The target was a response regulatory domain-containing protein from Pseudomonadota, or possibly a single domain of it. Such domains typically receive a phosphoryl group in bacterial two-component signalling.

Target sequence: MKLVLIVEDEYGNAEVLQLLLEAEGYRVAVASNGKHALDILQTGEHPALILSDFMMPIMNGGEFGAVLKQDAALGQIPFVFMSGTSEDVVRRVFQGYDAFLVKPIELDSLLDVVKRLVEEGPQLQSSAERVEASTRQVLQGMRVPPRD

The site lay mainly across a target helix bearing Val16, Leu17, Leu19 and Leu20, and a neighbouring loop and helix bearing Ile105, Leu107 and Leu110. Acidic residues, including Glu15, Glu22, Glu106 and Asp108, bordered this nonpolar patch.

The starting design was a 94-residue minibinder that faced the site with its second and fifth helices.

Starting sequence: FSWDEVRRRGREFYEFVRRKSPRALRLFLRIIFFFFLNEDEIRRFRPFDDDFDEDDFDDLFERIYRRGGPDDRDRLLRRLLRLLDVLARMFRNR

Predicted structure:
């Protein structure tokens, strides 16, 4: 089973995400901020994907992402932001993420992004636009258009 | 599926988790809140657990339903059904 690292400072949100991803067949590790996440990454198994909030105390998601990118191995791990803040604001701080999910997160968008990035690996030059467009296409494809 | 059928399935699941434990009910509600409600709505419905009853559940689902316009109803129904499928797997594994 593939390991997903959740970086989320709100306990209730971390619990929801953990239980959801475990139900989908993933193993899950949880960190409460970027520094806690770095400690886990330096002493444990590397996850197949990191799912991180942006606004966090101690070390925010942008700072955490920047540190990861300095490491050759850790920088290769697919990195996904969850944020209520607009993507434009986030991109002014850090652009090294592979996908961006706007809160409140849609379930199918979350599951599709996680599955694709775990299976396909990171897109080092991929923009959030590219992953966002793929996610939108999947959501549109799940609609049942009127038949005629 | 009609709205009546989705609501019926949701209520059946609500009653299943309510009978299972107060913890199961809190988790179910937290998941619904996470995917469907904004912060203002969460504050109104932020359940303090043992007092969330069938009438509160009906009001929650009606509020979710009313957020979309008529053109969004089919999309909303599919999202609710998908969530119920995921919840069934989560509580089976537990």
């Amino acid at each position: 089973m593939k390991l997903v690292l959740i970086v989320e400072d709100e306990y209730g949100n971390a619990e929801v995400l953990q239980l959801l991803l475990e139900a989908e067949g993933y193993r899950v590790a949880v960190a409460s901020n970027g520094k806690h996440a770095l400690d886990i990454l330096q002493t444990g198994e590397h996850p197949a994907l990191i799912l991180s909030d942006f606004m966090m105390p101690i070390m925010n998601g942008g700072e955490f992402g920047a540190v990861l990118k300095q490491d050759a191995a850790l920088g290769q791990i697919p990195f996904v932001f969850m944020s209520g803040t607009s993507e434009d604001v986030v991109r002014r701080v850090f652009q090294g993420y592979d996908a961006f999910l706007v809160k409140p997160i849609e379930l199918d968008s979350l599951l599709d992004v996680v599955k694709r990035l775990v299976e396909e690996g990171p897109q080092l030059q991929s923009s959030a636009e590219r992953v966002e467009a793929s996610t939108r296409q999947v959501l549109q494809g799940m609609r049942v258009p009127p038949r005629d | 599926f009609s709205w009546d059928e989705v609501r019926r399935r949701g209520r059946e699941f609500y009653e299943f988790v309510r009978r299972k434990s107060p913890r199961a009910l809190r988790l179910f509600l937290r998941i619904i809140f996470f995917f469907f409600l904004n912060e203002d709505e969460i504050r109104r419905f932020r359940p303090f657990d043992d007092d969330f009853d069938e009438d509160d559940f009906d009001d929650l689902f009606e509020r979710i339903y009313r957020r979309g316009g008529p053109d969004d109803r089919d999309r909303l129904l599919r999202r609710l059904l998908r969530l119920l499928d995921v919840l069934a797997r989560m509580f089976r594994n537990r």

Nothing was tested at the bench, so every structure and every effect on binding here is a model's prediction. Each step mutated the incumbent, meaning the best design so far, and was judged against it.

## Step 1: Leu27→Lys and Phe35→Tyr

With Leu27→Lys and Phe35→Tyr, the binder's predicted affinity fell steeply. Both positions lay in its second helix. Leu27 had rested on the target's Leu19, while Phe35 had nestled among Leu20, Ile105, Glu106, Leu107 and Leu110. The variant could not be placed reliably on the target. Burying a charge or a hydroxyl without a partner is costly, so either mutation could have been responsible. Both were discarded.

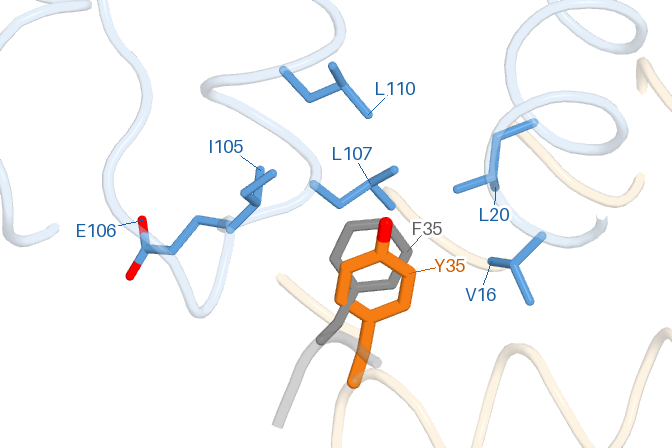
The binder's Phe35→Tyr is shown near Val16, Leu20, Ile105, Leu107 and Leu110, with the old side chain gray, the new one orange and target residues blue. Each close-up shows one of several predicted models, with close polar atoms joined by dashes; the text follows the consensus of the predictions, so the two can differ.

## Step 2: Arg75→Gln

The interaction made by the Arg75→Gln variant kept roughly the incumbent's predicted strength. Arg75, in the fifth helix, had formed a salt bridge with the target's Glu106, whereas the neutral glutamine found no lasting partner. Exposed salt bridges often contribute little because water competes for both charges, and that may have applied here. With no gain, the incumbent stayed.

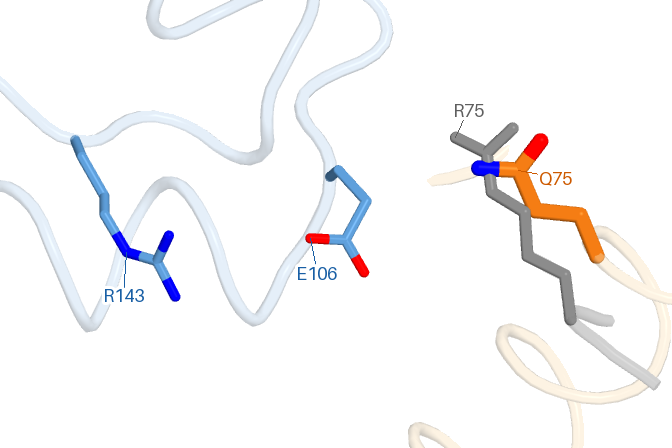
The binder's Arg75→Gln is shown with the target's Glu106 and Arg143.

## Step 3: Phe35→Gly and Arg79→Val

In the calculations, Phe35→Gly with Arg79→Val was predicted to weaken binding severely. Glycine removed the ring that had sat among the target's leucines, and valine shortened a fifth-helix side chain that had leaned on the target's Glu106. No trustworthy bound arrangement emerged. An emptied hydrophobic contact was a plausible cause, as was the poorer helix-forming tendency of both replacements. Neither was kept.

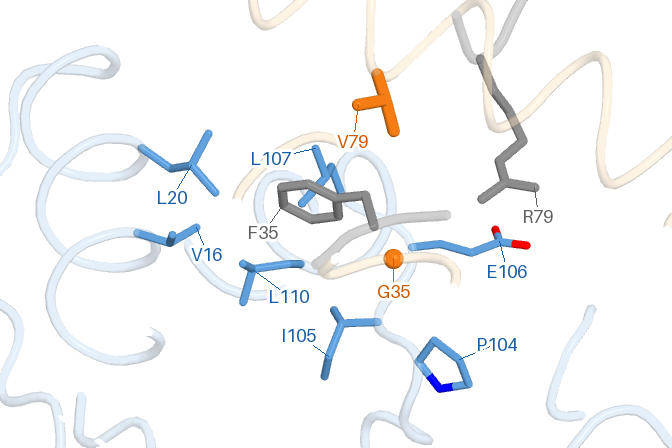
The binder's Phe35→Gly and Arg79→Val are shown with target residues including Leu20, Ile105, Glu106, Leu107 and Leu110.

## Step 4: Phe35→Met and Arg75→Tyr

Against the target, the form with Phe35→Met and Arg75→Tyr was predicted to perform far worse than the incumbent. Its position on the target was too uncertain to assign contacts. Since the salt bridge from Arg75 to the target's Glu106 had seemed dispensable in step 2, suspicion fell on methionine, which is nonpolar but lacks a broad, rigid ring. The bulky tyrosine could still have done harm of its own. The pair was dropped.

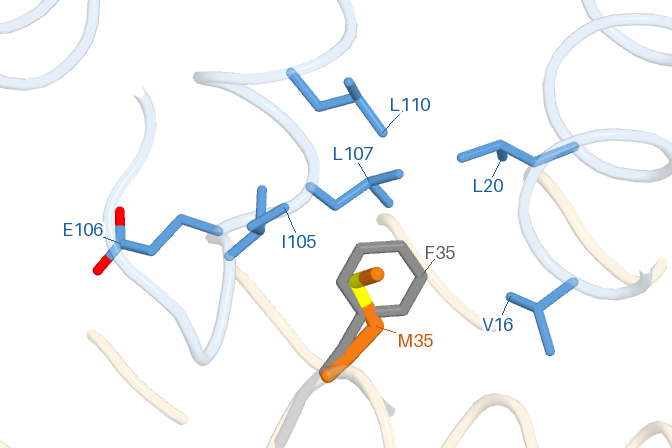
The binder's Phe35→Met, with the variant laid onto the earlier design's pose, is shown near the target's Leu20, Ile105, Leu107 and Leu110.

## Step 5: Ile31→Thr and Leu83→Arg

Carrying Ile31→Thr and Leu83→Arg, the binder formed a far weaker predicted interaction than the incumbent. Ile31, in the second helix, had lain against the target's Val16, and Leu83, in the fifth, against Leu107. The model could not settle on a complex for the variant. Each mutation made a nonpolar contact position polar, which probably suited this patch poorly, but their effects could not be separated. The incumbent stood.

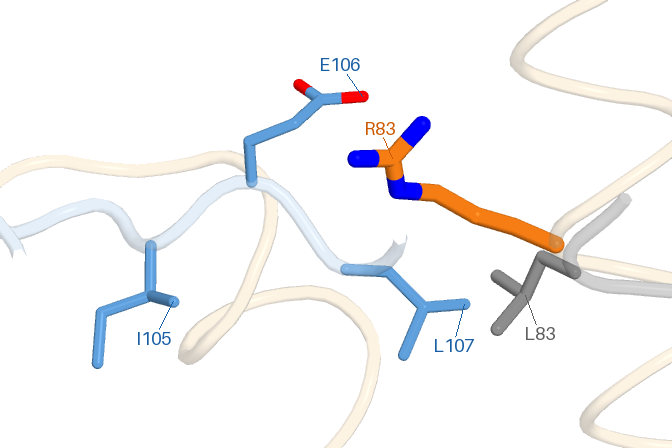
The binder's Leu83→Arg is shown with the target's Ile105, Glu106 and Leu107.

## Step 6: Phe34→Leu

Taken alone, Phe34→Leu was expected to bind the target much less tightly than the incumbent. The second-helix ring had spanned the target's Asn13, Val16, Leu17 and Ile105, and with leucine no dependable binding mode remained. Here the loss belonged to a single mutation. Hydrophobicity was apparently not enough, and the site probably needed the reach and flat face of the ring. Phe34 was retained.

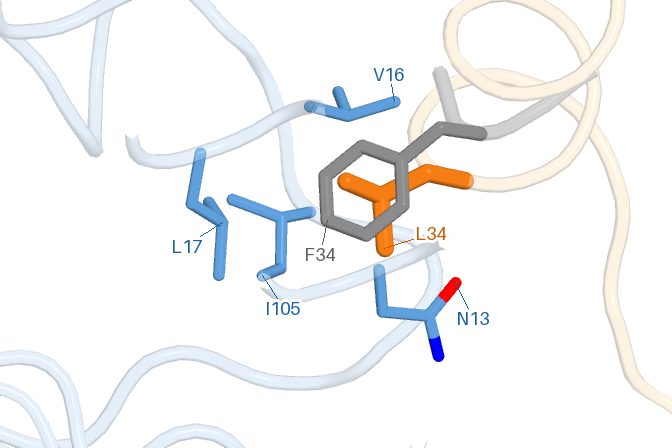
The binder's Phe34→Leu is shown with the target's Asn13, Val16, Leu17 and Ile105.

## Step 7: Arg67→Gln and Met90→Ile

Given Arg67→Gln and Met90→Ile, the binder's predicted affinity rose. Position 67, in the fourth helix, had no persistent target contact before or after. Met90, in the fifth, had lain on the target's Leu19 and Leu20, while isoleucine only grazed those residues and Ala23. Lighter contact did not readily explain the gain, and neither mutation could be credited alone. Both entered the new incumbent.

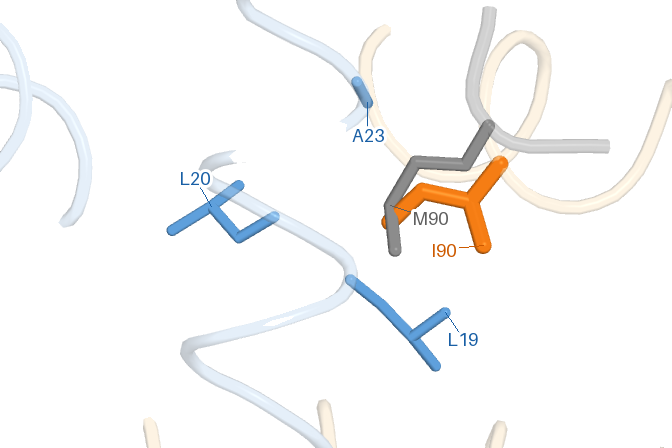
The binder's Met90→Ile is shown with the target's Leu19, Leu20 and Ala23.

## Step 8: Phe35→Tyr and Val86→Ser

The variant with Phe35→Tyr and Val86→Ser lost much of the incumbent's predicted binding strength. Phe35 had engaged the target's Leu20, Ile105, Leu107 and Leu110, and Val86, in the fifth helix, had also met Leu107. The variant gave no credible docked structure. Both mutations brought hydroxyls to a greasy surface, and both were rejected. Tyrosine at 35 had now fared badly beside different partners, which suggested, without proving, that it was poorly tolerated.

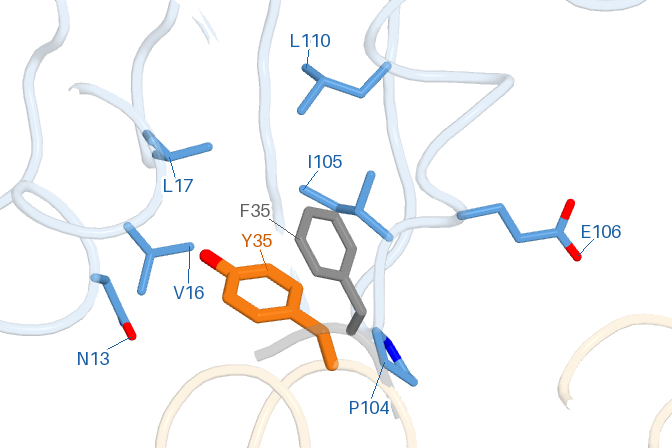
The binder's Phe35→Tyr, with the variant laid onto the earlier design's pose, is shown near target residues including Val16, Leu17, Ile105 and Leu110.

## Step 9: Ile31→Ala

In the modelling, Ile31→Ala was predicted to strengthen binding greatly. Alanine still touched the target's Val16, but the surrounding contacts shifted. The binder's Ile90 settled onto Ala23, while its Leu27 left Leu19, its Phe34 left Val16 and its Leu83 eased away from Leu107.

Isoleucine may have been too bulky for the gap, and alanine also favors helices. Threonine, in step 5, had also been smaller, but it was polar, still branched and accompanied by another mutation. Ala31 was carried forward.

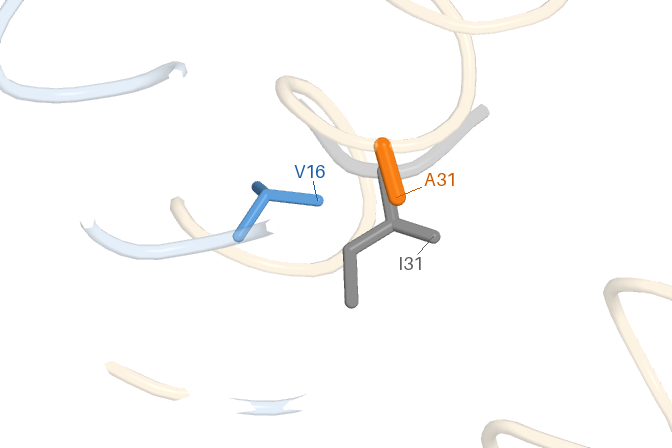
The binder's Ile31→Ala is shown with the target's Val16.

## Step 10: Gly68→Thr and Gly69→Pro

Against the target, the form with Gly68→Thr and Gly69→Pro performed better than the incumbent in the prediction. Neither loop position made steady target contact before or after, so contacts offered no explanation. Replacing flexible glycines may have stiffened the loop leading into the fifth helix. This variant became the incumbent.

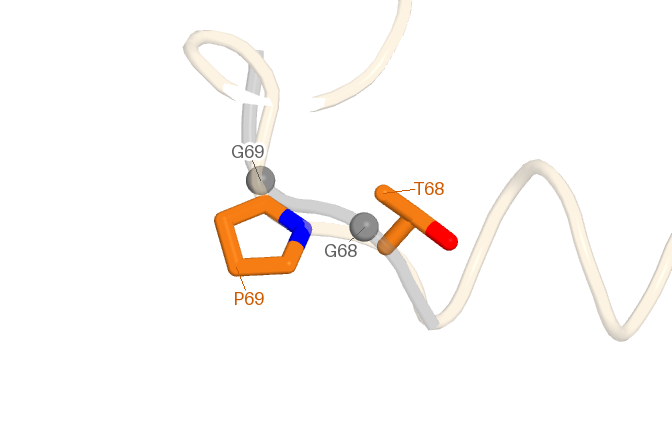
The binder's Gly68→Thr and Gly69→Pro are shown with the old binder laid onto the new pose and no target residue close enough to draw.

## Step 11: Phe1→Tyr and Leu83→Ser

Carrying Phe1→Tyr and Leu83→Ser, the binder made a modelled interaction far weaker than the incumbent's. Position 1 stayed clear of the target, serine brushed the target's Leu107 much as leucine had, and the binder's Arg94 gained contact with Leu19. These changes hardly accounted for so large a loss. Leu83 may have supported the binder's own packing, which would also fit step 5, although it was never mutated alone. Both mutations were discarded.

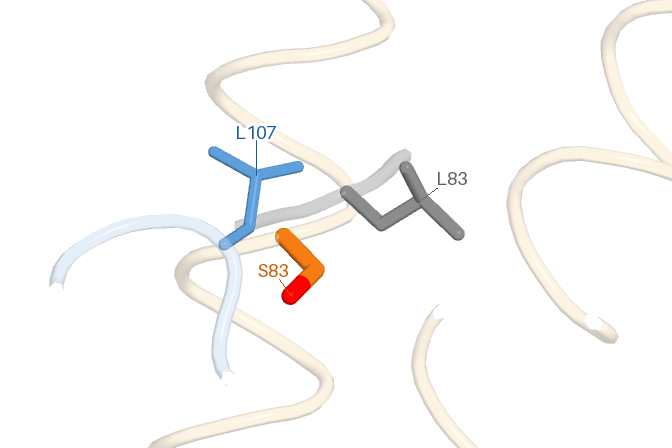
The binder's Leu83→Ser is shown with the target's Leu107.

## Step 12: Leu87→Met and Ile90→Arg

Taken together, Leu87→Met and Ile90→Arg were expected to bind the target less tightly than the incumbent. Methionine, like leucine, skimmed the target's Leu19 and Leu20. Arginine kept Ile90's contact with Leu19, gave up Ala23 and formed a salt bridge with Glu22. Elsewhere, the binder's Arg82 reached Leu107 and its Val86 reached Leu20. The added contacts brought no net benefit, perhaps because a charged group fitted poorly beside the nonpolar patch, though methionine could also have contributed. The incumbent stayed.

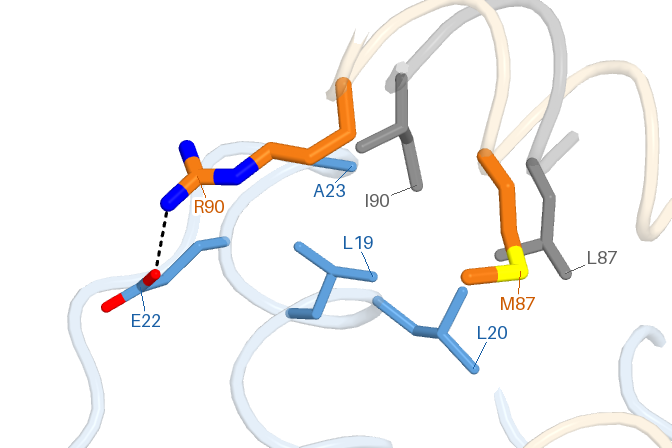
The binder's Ile90→Arg and Leu87→Met are shown with the target's Leu19, Leu20, Glu22 and Ala23.

## Step 13: Phe13→Ala

With Phe13→Ala, the binder's predicted affinity held about steady. Neither side chain at this first-helix position engaged the target, although the binder's Phe35 regained contact with Glu106. Unlike the ring at 34, this one seemed unimportant for binding. The mutation was not adopted.

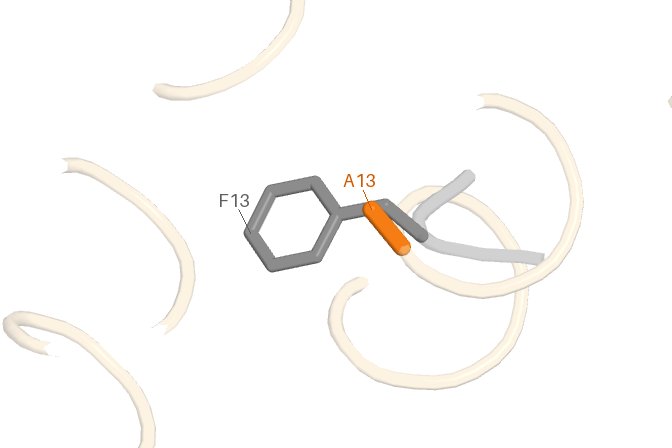
The binder's Phe13→Ala is shown with no target residue close enough to draw.

## Step 14: Leu81→Glu and Asp85→Ser

The variant with Leu81→Glu and Asp85→Ser roughly matched the incumbent's computed binding strength. Both positions belonged to the fifth helix, yet neither held a stable target contact in either design. Polar replacements were probably tolerated because they lay outside the interface. The incumbent was unchanged.

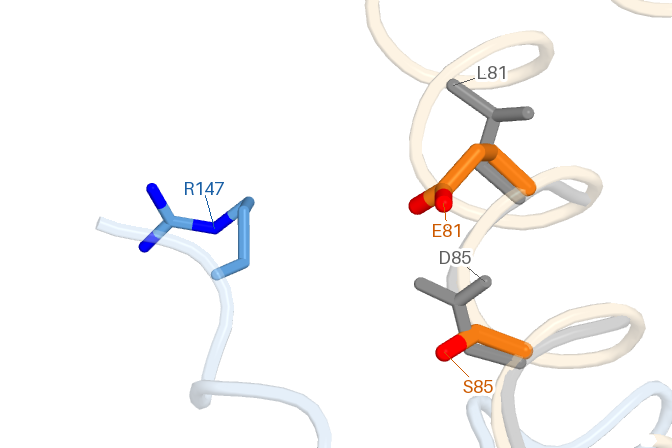
The binder's Asp85→Ser and Leu81→Glu are shown with the target's Arg147.

## Step 15: Phe61→Leu

In the calculations, Phe61→Leu was predicted to leave binding essentially unchanged. This fourth-helix position had no regular target partner with either residue, and leucine presumably preserved enough nonpolar bulk for the fold. It was not carried forward.

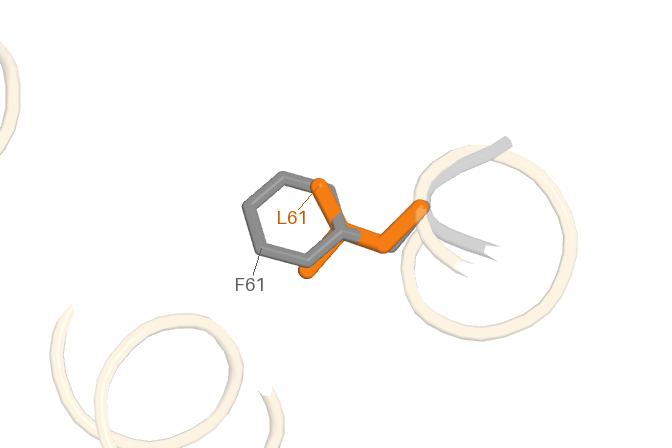
The binder's Phe61→Leu is shown with no target residue close enough to draw.

## The resulting design

The best design overall came from step 10 and carried Ile31→Ala, Arg67→Gln, Gly68→Thr, Gly69→Pro and Met90→Ile. It was predicted to bind far better than the start, with a confidently modelled interface.

Final sequence: FSWDEVRRRGREFYEFVRRKSPRALRLFLRAIFFFFLNEDEIRRFRPFDDDFDEDDFDDLFERIYRQTPPDDRDRLLRRLLRLLDVLARIFRNR

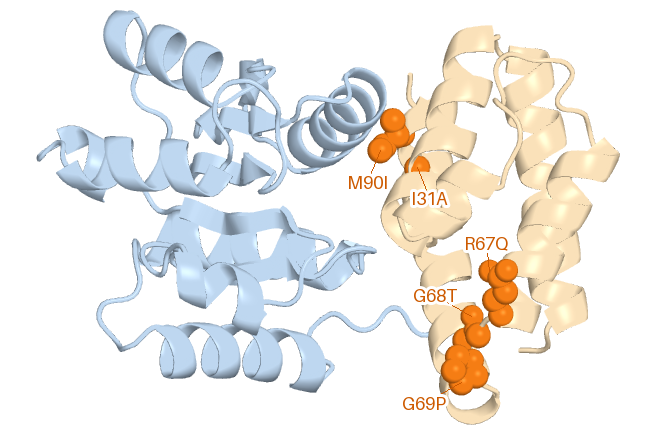
The whole final complex is shown with the target pale blue, the binder pale orange and the side chains that differ from the start as orange spheres.

The predictions favored a nonpolar centre with carefully matched side-chain sizes. The binder's Phe34 covered the target's Asn13, Leu17 and Ile105, and its Phe35 met Leu20, Leu107 and Leu110. Phenylalanine was preferred at both, although only position 34 was tested alone. Position 31 favored a small alanine against the target's Val16. The binder's Leu27, Val86, Ile90 and Phe91 extended the nonpolar cover over Val16, Leu107, Ala23 and Leu19.

At the rim, the binder's Arg23 and Arg26 paired with the target's Glu15, Arg75 with Glu106 and Arg82 with Asp108, though the Arg75 bridge appeared expendable. Away from the interface, the predictions favored threonine and proline together at loop positions 68 and 69. They argued against replacing either central ring or restoring isoleucine at 31 and, on the less certain evidence of paired mutations, against polar or charged side chains at 27, 31, 83, 86 and 90.